The starting design was a nanobody (VHH) modelled against a largely helical face of its target, a ClpS adaptor core domain-containing protein from the Bacteroidota/Chlorobiota group.

Target sequence: MTSKEIKRKQSGNPGNDSAKDNFLILHNDNVHSFDYVTHALIEICEHTFEQASQCTLITHYKGKCDIKKGGLKALKPLKDALTERNLNATIN

Starting nanobody: QLQLVESGGGLVQAGGSMRLSCAASGSISGYPMGWHRQAPGKQRELVAAILYAAIVYDDSVKGRFTISRDNTKNTVYLQMNSLKVEDTAVYYCARLSSNLNQLDYWGQGTQVTVSS

Folding the sequences together gives this model.
């Protein structure tokens, strides 16, 4: 039984989520109140009140806002949670 | 029945400054407030908006205009510096809603004319 733990060649560079920046984007829908959107961002994306308020305002007046940057694996659960709240979120 | 009344407009020389005020007949606390403008023959466009501490400016006025609010007076302000002829427009104050069950409220507008 060779206990030679060969961890040196872990070229396990799957290299997707950690090496590549994606953006979670919230799109305006003209349906939900500013308070509804702001609180969803705080709860789901862990924004401070100031960050969420800013993103809510930008989304309304500019049509969309980049609300979080990260790897796809980290962003997808957030996108799905926002979508469950009937908000229009995408990852690019 | 919220009413918004703009004041402070008029004629000003290019490079000058002007401050607009928007008095609301009811509470504006917690609502997005904004200034829009419409030049002759053009669409109404956003100038600046404020919600709590969050502020958005149109790129053409950023660095020159400052929006602020005083919730105790139910008043929104637009400080306009380094005015240009292309800033000539009717300026409207608005309380906006993204909720289809709530109406936007608009003032009647105040004319700002910038002469060269």
């Amino acid at each position: 039984m060779t206990s030679k733990e060969i961890k040196r060649k872990q070229s396990g560079n799957p290299g997707n989520d950690s090496a590549k920046d994606n953006f979670l984007i919230l799109h305006n829908d003209n349906v939900h109140s500013f308070d509804y959107v702001t609180h969803a961002l705080i709860e789901i994306c862990e924004h401070t009140f100031e960050q969420a308020s800013q993103c809510t305002l930008i989304t309304h007046y500019k049509g969309k806002c980049d609300i979080k940057k990260g790897g796809l694996k980290a962003l997808k659960p957030l996108k799905d949670a926002l979508t469950e709240r009937n908000l229009n979120a995408t990852i690019n | 029945q919220l009413q918004l009344v703009e004041s402070g407009g008029g004629l000003v020389q290019a490079g000058g400054s002007m401050r607009l005020s928007c008095a609301a007949s009811g509470s504006i606390s917690g609502y997005p407030m904004g200034w829009h403008r419409q030049a002759p023959g053009k669409q109404r466009e956003l100038v600046a908006a404020i919600l709590y501490a969050a502020i958005v400016y149109d790129d053409s006025v950023k660095g020159r205009f400052t929006i602020s609010r005083d919730n105790t007076k139910n008043t929104v302000y637009l400080q306009m510096n380094s005015l240009k002829v292309e800033d000539t427009a009717v300026y409207y104050c608005a309380r906006l809603s993204s909720n289809l069950n709530q109406l936007d409220y608009w003032g009647q507008g105040t004319q700002v004319t910038v002469s060269s």

Numbering runs sequentially along each chain, with no antibody scheme. In the binder's CDR2, A49, L51, A54 and V56 covered the target helix carrying S53, Q54, L57, I58, Y61 and K62, while Y52 met target F49. Target F34 lay against binder P32, L51 and S98, and binder L46 and L96 rested on target Y61. All structures and binding effects here are computed and would need testing in the lab.

## Variant 1: P32F

The CDR1 replacement P32F was disfavored by the calculation. Proline had rested against target F34, and with phenylalanine the complex could not be placed reliably. The larger ring may not have fitted.

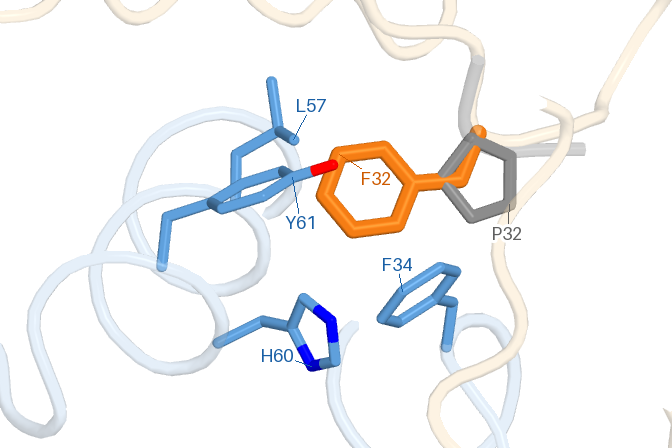
P32F, with the old side chain in gray, the new one in orange, and target F34, L57, H60 and Y61 in blue. In every panel, a dashed line is a polar contact in that particular model; some don't hold up in repeat predictions, and the text doesn't count them.

## Variant 2: V56L and S98E

Together, V56L in CDR2 and S98E in CDR3 were predicted to be neutral. Leucine kept valine's contacts with target L57 and I58 but exchanged K62 for Y61. Glutamate lay against target S33, giving up serine's contact with F34 and hydrogen bond to the H32 backbone. Elsewhere, binder L51 reached target T56 and binder Y52 hydrogen-bonded to target D35. Gains and losses may have cancelled, and the starting design remained the running best.

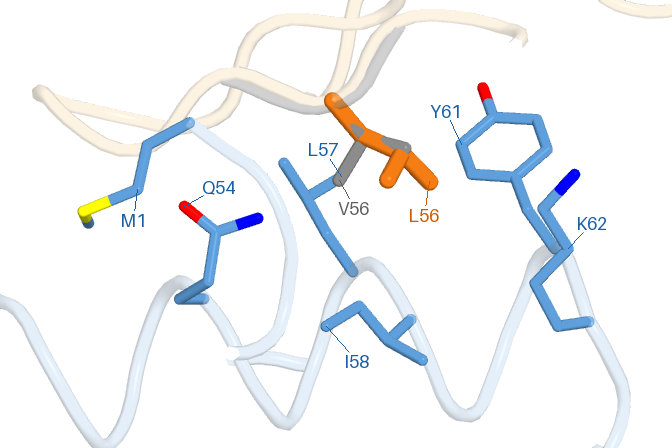
V56L near target Q54, L57, I58, Y61 and K62, with the old binder overlaid on the new pose.

## Variant 3: L51F

L51F, in CDR2, came out ahead in the prediction. Phenylalanine retained leucine's contacts with target F34 and L57 and added S53, while binder A54 gained target L57. The broad ring probably filled this hydrophobic patch more completely. This variant became the running best.

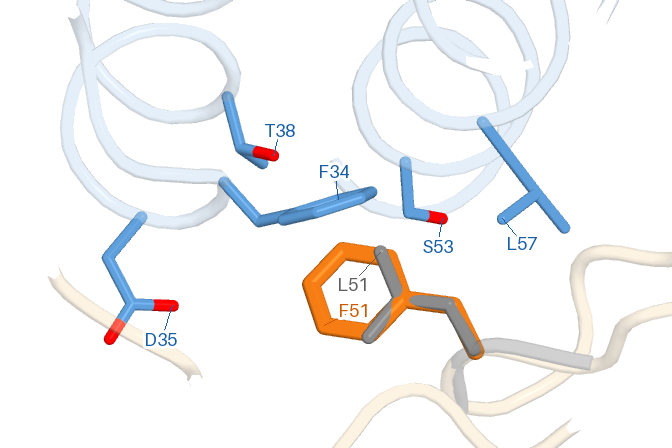
L51F among target F34, D35, T38, S53 and L57.

## Variant 4: V56E

The calculation neither favored nor disfavored V56E. Glutamate still touched target L57 and I58, lost K62 and formed a hydrogen bond to Q54, while binder S98 and N99 picked up target F34 and V31, respectively. Those gains may only have repaid the cost of putting a charge beside hydrophobic residues, and valine stayed.

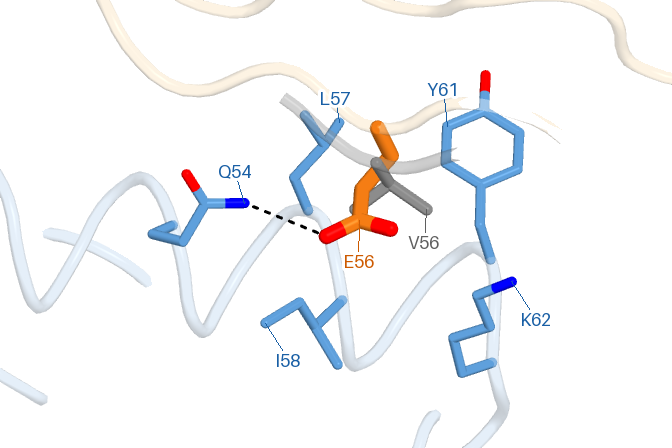
V56E beside target Q54, L57, I58, Y61 and K62.

## Variant 5: N99D

N99D, in CDR3, finished level with the running best in the prediction and was not kept. Asparagine had grazed target S33, and aspartate merely brushed V31, so the new charge apparently had little to engage.

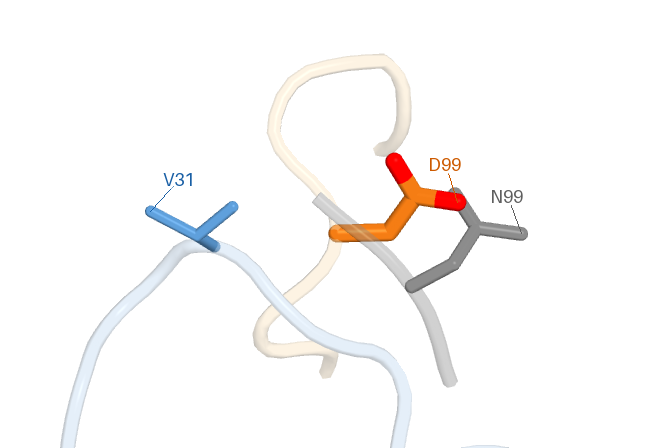
N99D near target V31, with the old binder overlaid on the new pose.

## Variant 6: S97T

Another CDR3 replacement, S97T, was equivalent by the score and was set aside. Serine and threonine both skimmed target F34, suggesting that the added methyl group buried little surface.

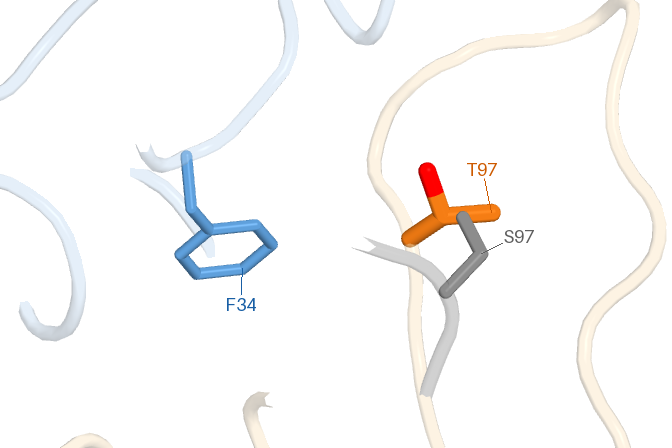
S97T with target F34.

## Variant 7: S97M

S97M was predicted to be neutral. The longer side chain made only glancing contact with target F34 and now H60. Neighboring binder S98 gained contact with target S33 and hydrogen bonds to the backbone of H32 and F34. The contacts do not explain why these brought no benefit, and S97 was retained.

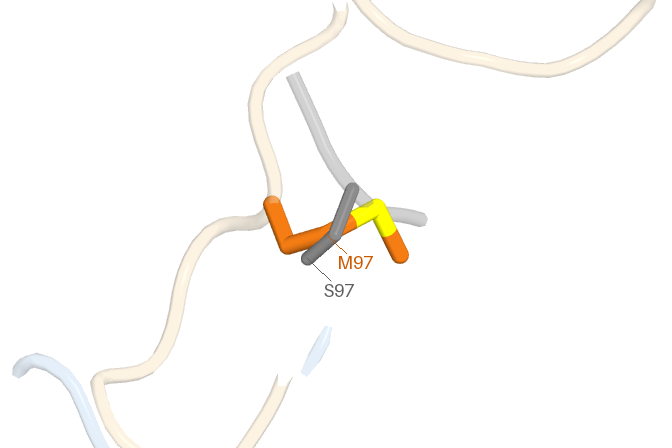
S97M, with no target residue close enough to be drawn.

## Variant 8: V56L

On its own, V56L was favored by the calculation and joined F51 in the running best. Leucine kept target L57, I58 and K62 and added Y61, while binder F51 gained target T56. Fuller hydrophobic packing seems to have outweighed the losses: binder A54 left target L57, and target K62 lost a hydrogen bond to the backbone of binder Y57 and a salt bridge with binder D59. Variant 2 had also carried S98E and lacked F51, and either difference could have masked the benefit there.

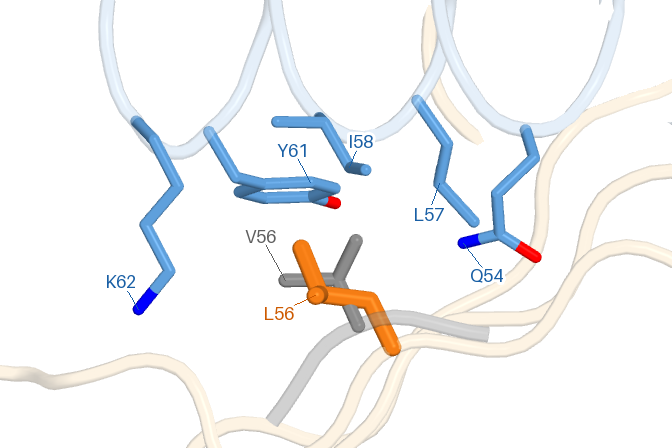
V56L alongside target Q54, L57, I58, Y61 and K62.

## Variant 9: I55Y and N99L

Pairing I55Y in CDR2 with N99L in CDR3 gave a variant that was inferior by the score. Position 55 kept its backbone hydrogen bond to target Q54, and position 99 shifted its faint contact from target V31 to N30. These contacts do not account for the decline, and neither replacement can be singled out.

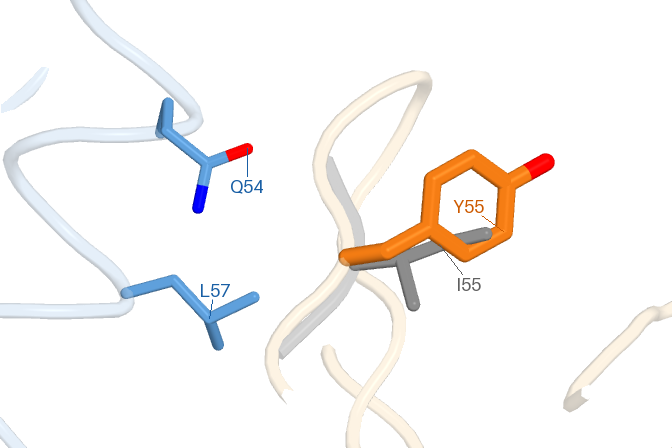
I55Y near target Q54 and L57.

## Variant 10: F51T and I55V

F51T with I55V came out far behind in the prediction. The running best had F51 against target F34, S53, T56 and L57, and the I55 backbone bonded to target Q54, but this variant had no dependable binding arrangement. Swapping the ring for a small polar side chain is a plausible cause, though I55V may have contributed.

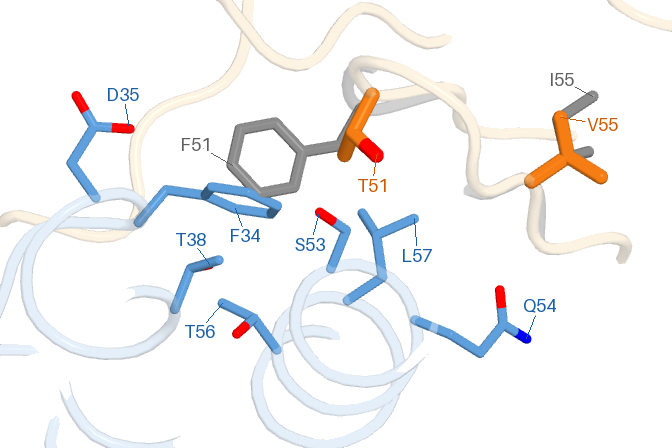
F51T and I55V with target residues including F34, S53, Q54, T56 and L57.

## Variant 11: A54L

The CDR2 replacement A54L was predicted to be strongly deleterious. Alanine had sat against target S53 and Q54, whereas leucine left the binder's placement uncertain. The loop probably approaches the helix too closely here to admit a bulky side chain.

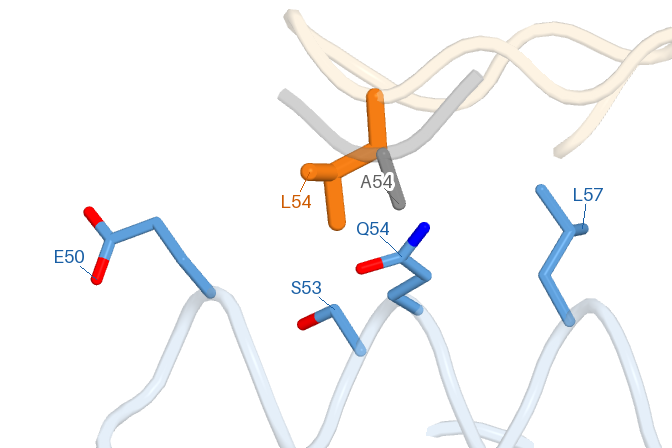
A54L beside target E50, S53, Q54 and L57.

## Variant 12: F51M

The calculation disfavored F51M. Methionine kept target F34, S53 and T56 but lost L57, and binder L96 came away from target Y61. A flexible hydrophobic chain apparently could not span the patch as the flat ring did.

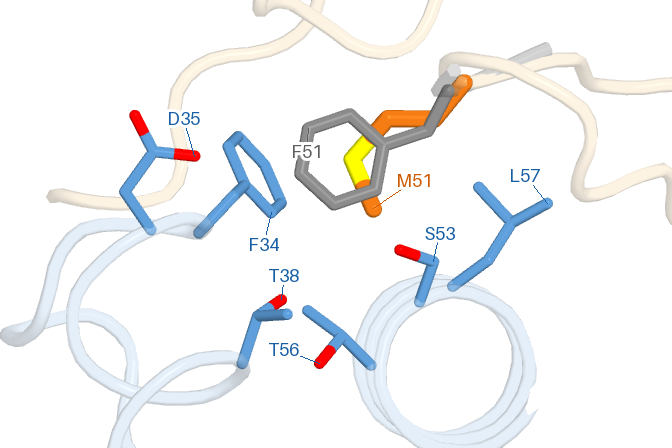
F51M among target F34, D35, T38, S53, T56 and L57.

## Variant 13: P32W

P32W was far inferior by the score. In place of proline's fit against target F34, there was no reliably modelled complex. Both aromatics tried here fared poorly, which suggests limited room or a need for proline's constraint on the loop.

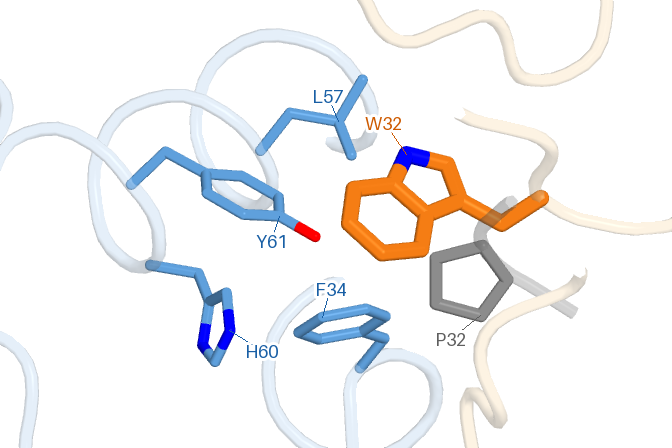
P32W near target F34, L57, H60 and Y61.

## Variant 14: A54W and L56W

The double replacement A54W and L56W was heavily disfavored by the calculation. The original pair had lined the target helix from S53 to K62, and no convincing placement emerged with two tryptophans. Crowding at position 54 would agree with A54L, but the effect of L56W alone is unknown.

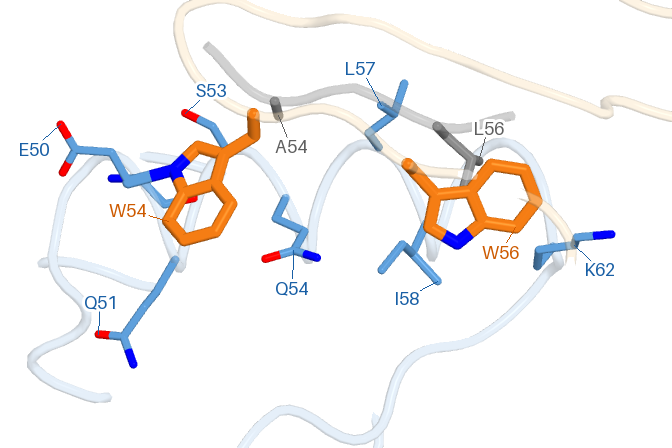
A54W and L56W with target residues including S53, Q54, L57, I58 and K62.

## Variant 15: F51L

F51L, a return to the starting residue, fell far behind in the prediction. Leucine held only target L57, losing F34, S53 and T56. The drop was more pronounced than the earlier gain from L51F, perhaps because the interface with binder L56 depended more on the ring.

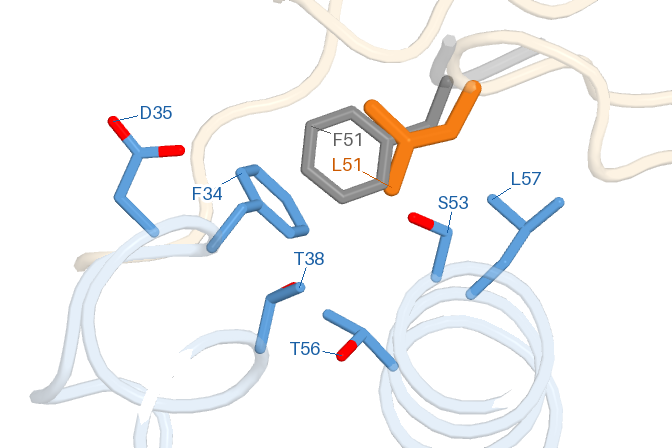
F51L among target F34, D35, T38, S53, T56 and L57.

## Variant 16: S98K and L100F

In CDR3, S98K with L100F was predicted to be beneficial, and both were kept. In the running best, S98 had only brushed target H32, S33 and F34. K98 lay against target D35 and used its backbone to hydrogen-bond with S33 and the D35 backbone, while binder N99 also gained D35. Position 100 stayed peripheral, grazing target S33 instead of N30 and V31. The loop may have settled more closely, with lysine's positive charge suiting the acidic D35, but neither replacement was tested alone.

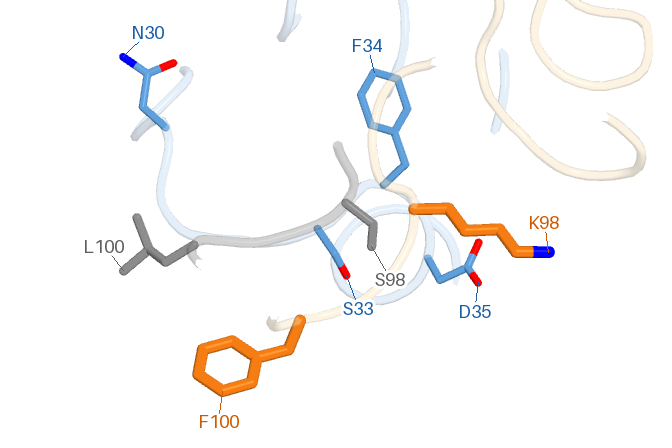
S98K and L100F beside target N30, S33, F34 and D35.

## The final design

The overall best carried L51F, V56L, S98K and L100F. It came out far ahead of the start in the prediction, with a confidently modelled interface.

Final sequence: QLQLVESGGGLVQAGGSMRLSCAASGSISGYPMGWHRQAPGKQRELVAAIFYAAILYDDSVKGRFTISRDNTKNTVYLQMNSLKVEDTAVYYCARLSKNFNQLDYWGQGTQVTVSS

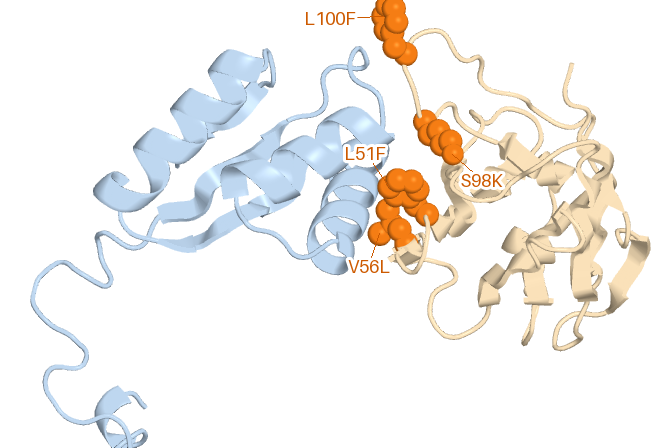
The final complex, with the target in pale blue, the binder in pale orange and the side chains changed from the start as orange spheres.

## What this target wants

The predictions favor a binder that covers the hydrophobic surface around target F34, L57, I58 and Y61 without crowding it. At binder position 51, they prefer phenylalanine, bridging target F34 and L57, to leucine or methionine. At 56, they prefer leucine, long enough to reach target Y61. Binder H36, L46 and A49 also surround that tyrosine in the final model, while binder Y52 meets target F49 and binder L96 meets target F34 and H60.

The hydrogen bonds come from the binder's backbone, at I55 to target Q54 and at K98 to target S33 and D35, with K98 and F100 favored as a pair. Single replacements at 97 and 99 offered no predicted gain. The calculations argue for keeping P32 and A54 compact, avoiding bulky side chains at either site, and preserving the aromatic ring at 51.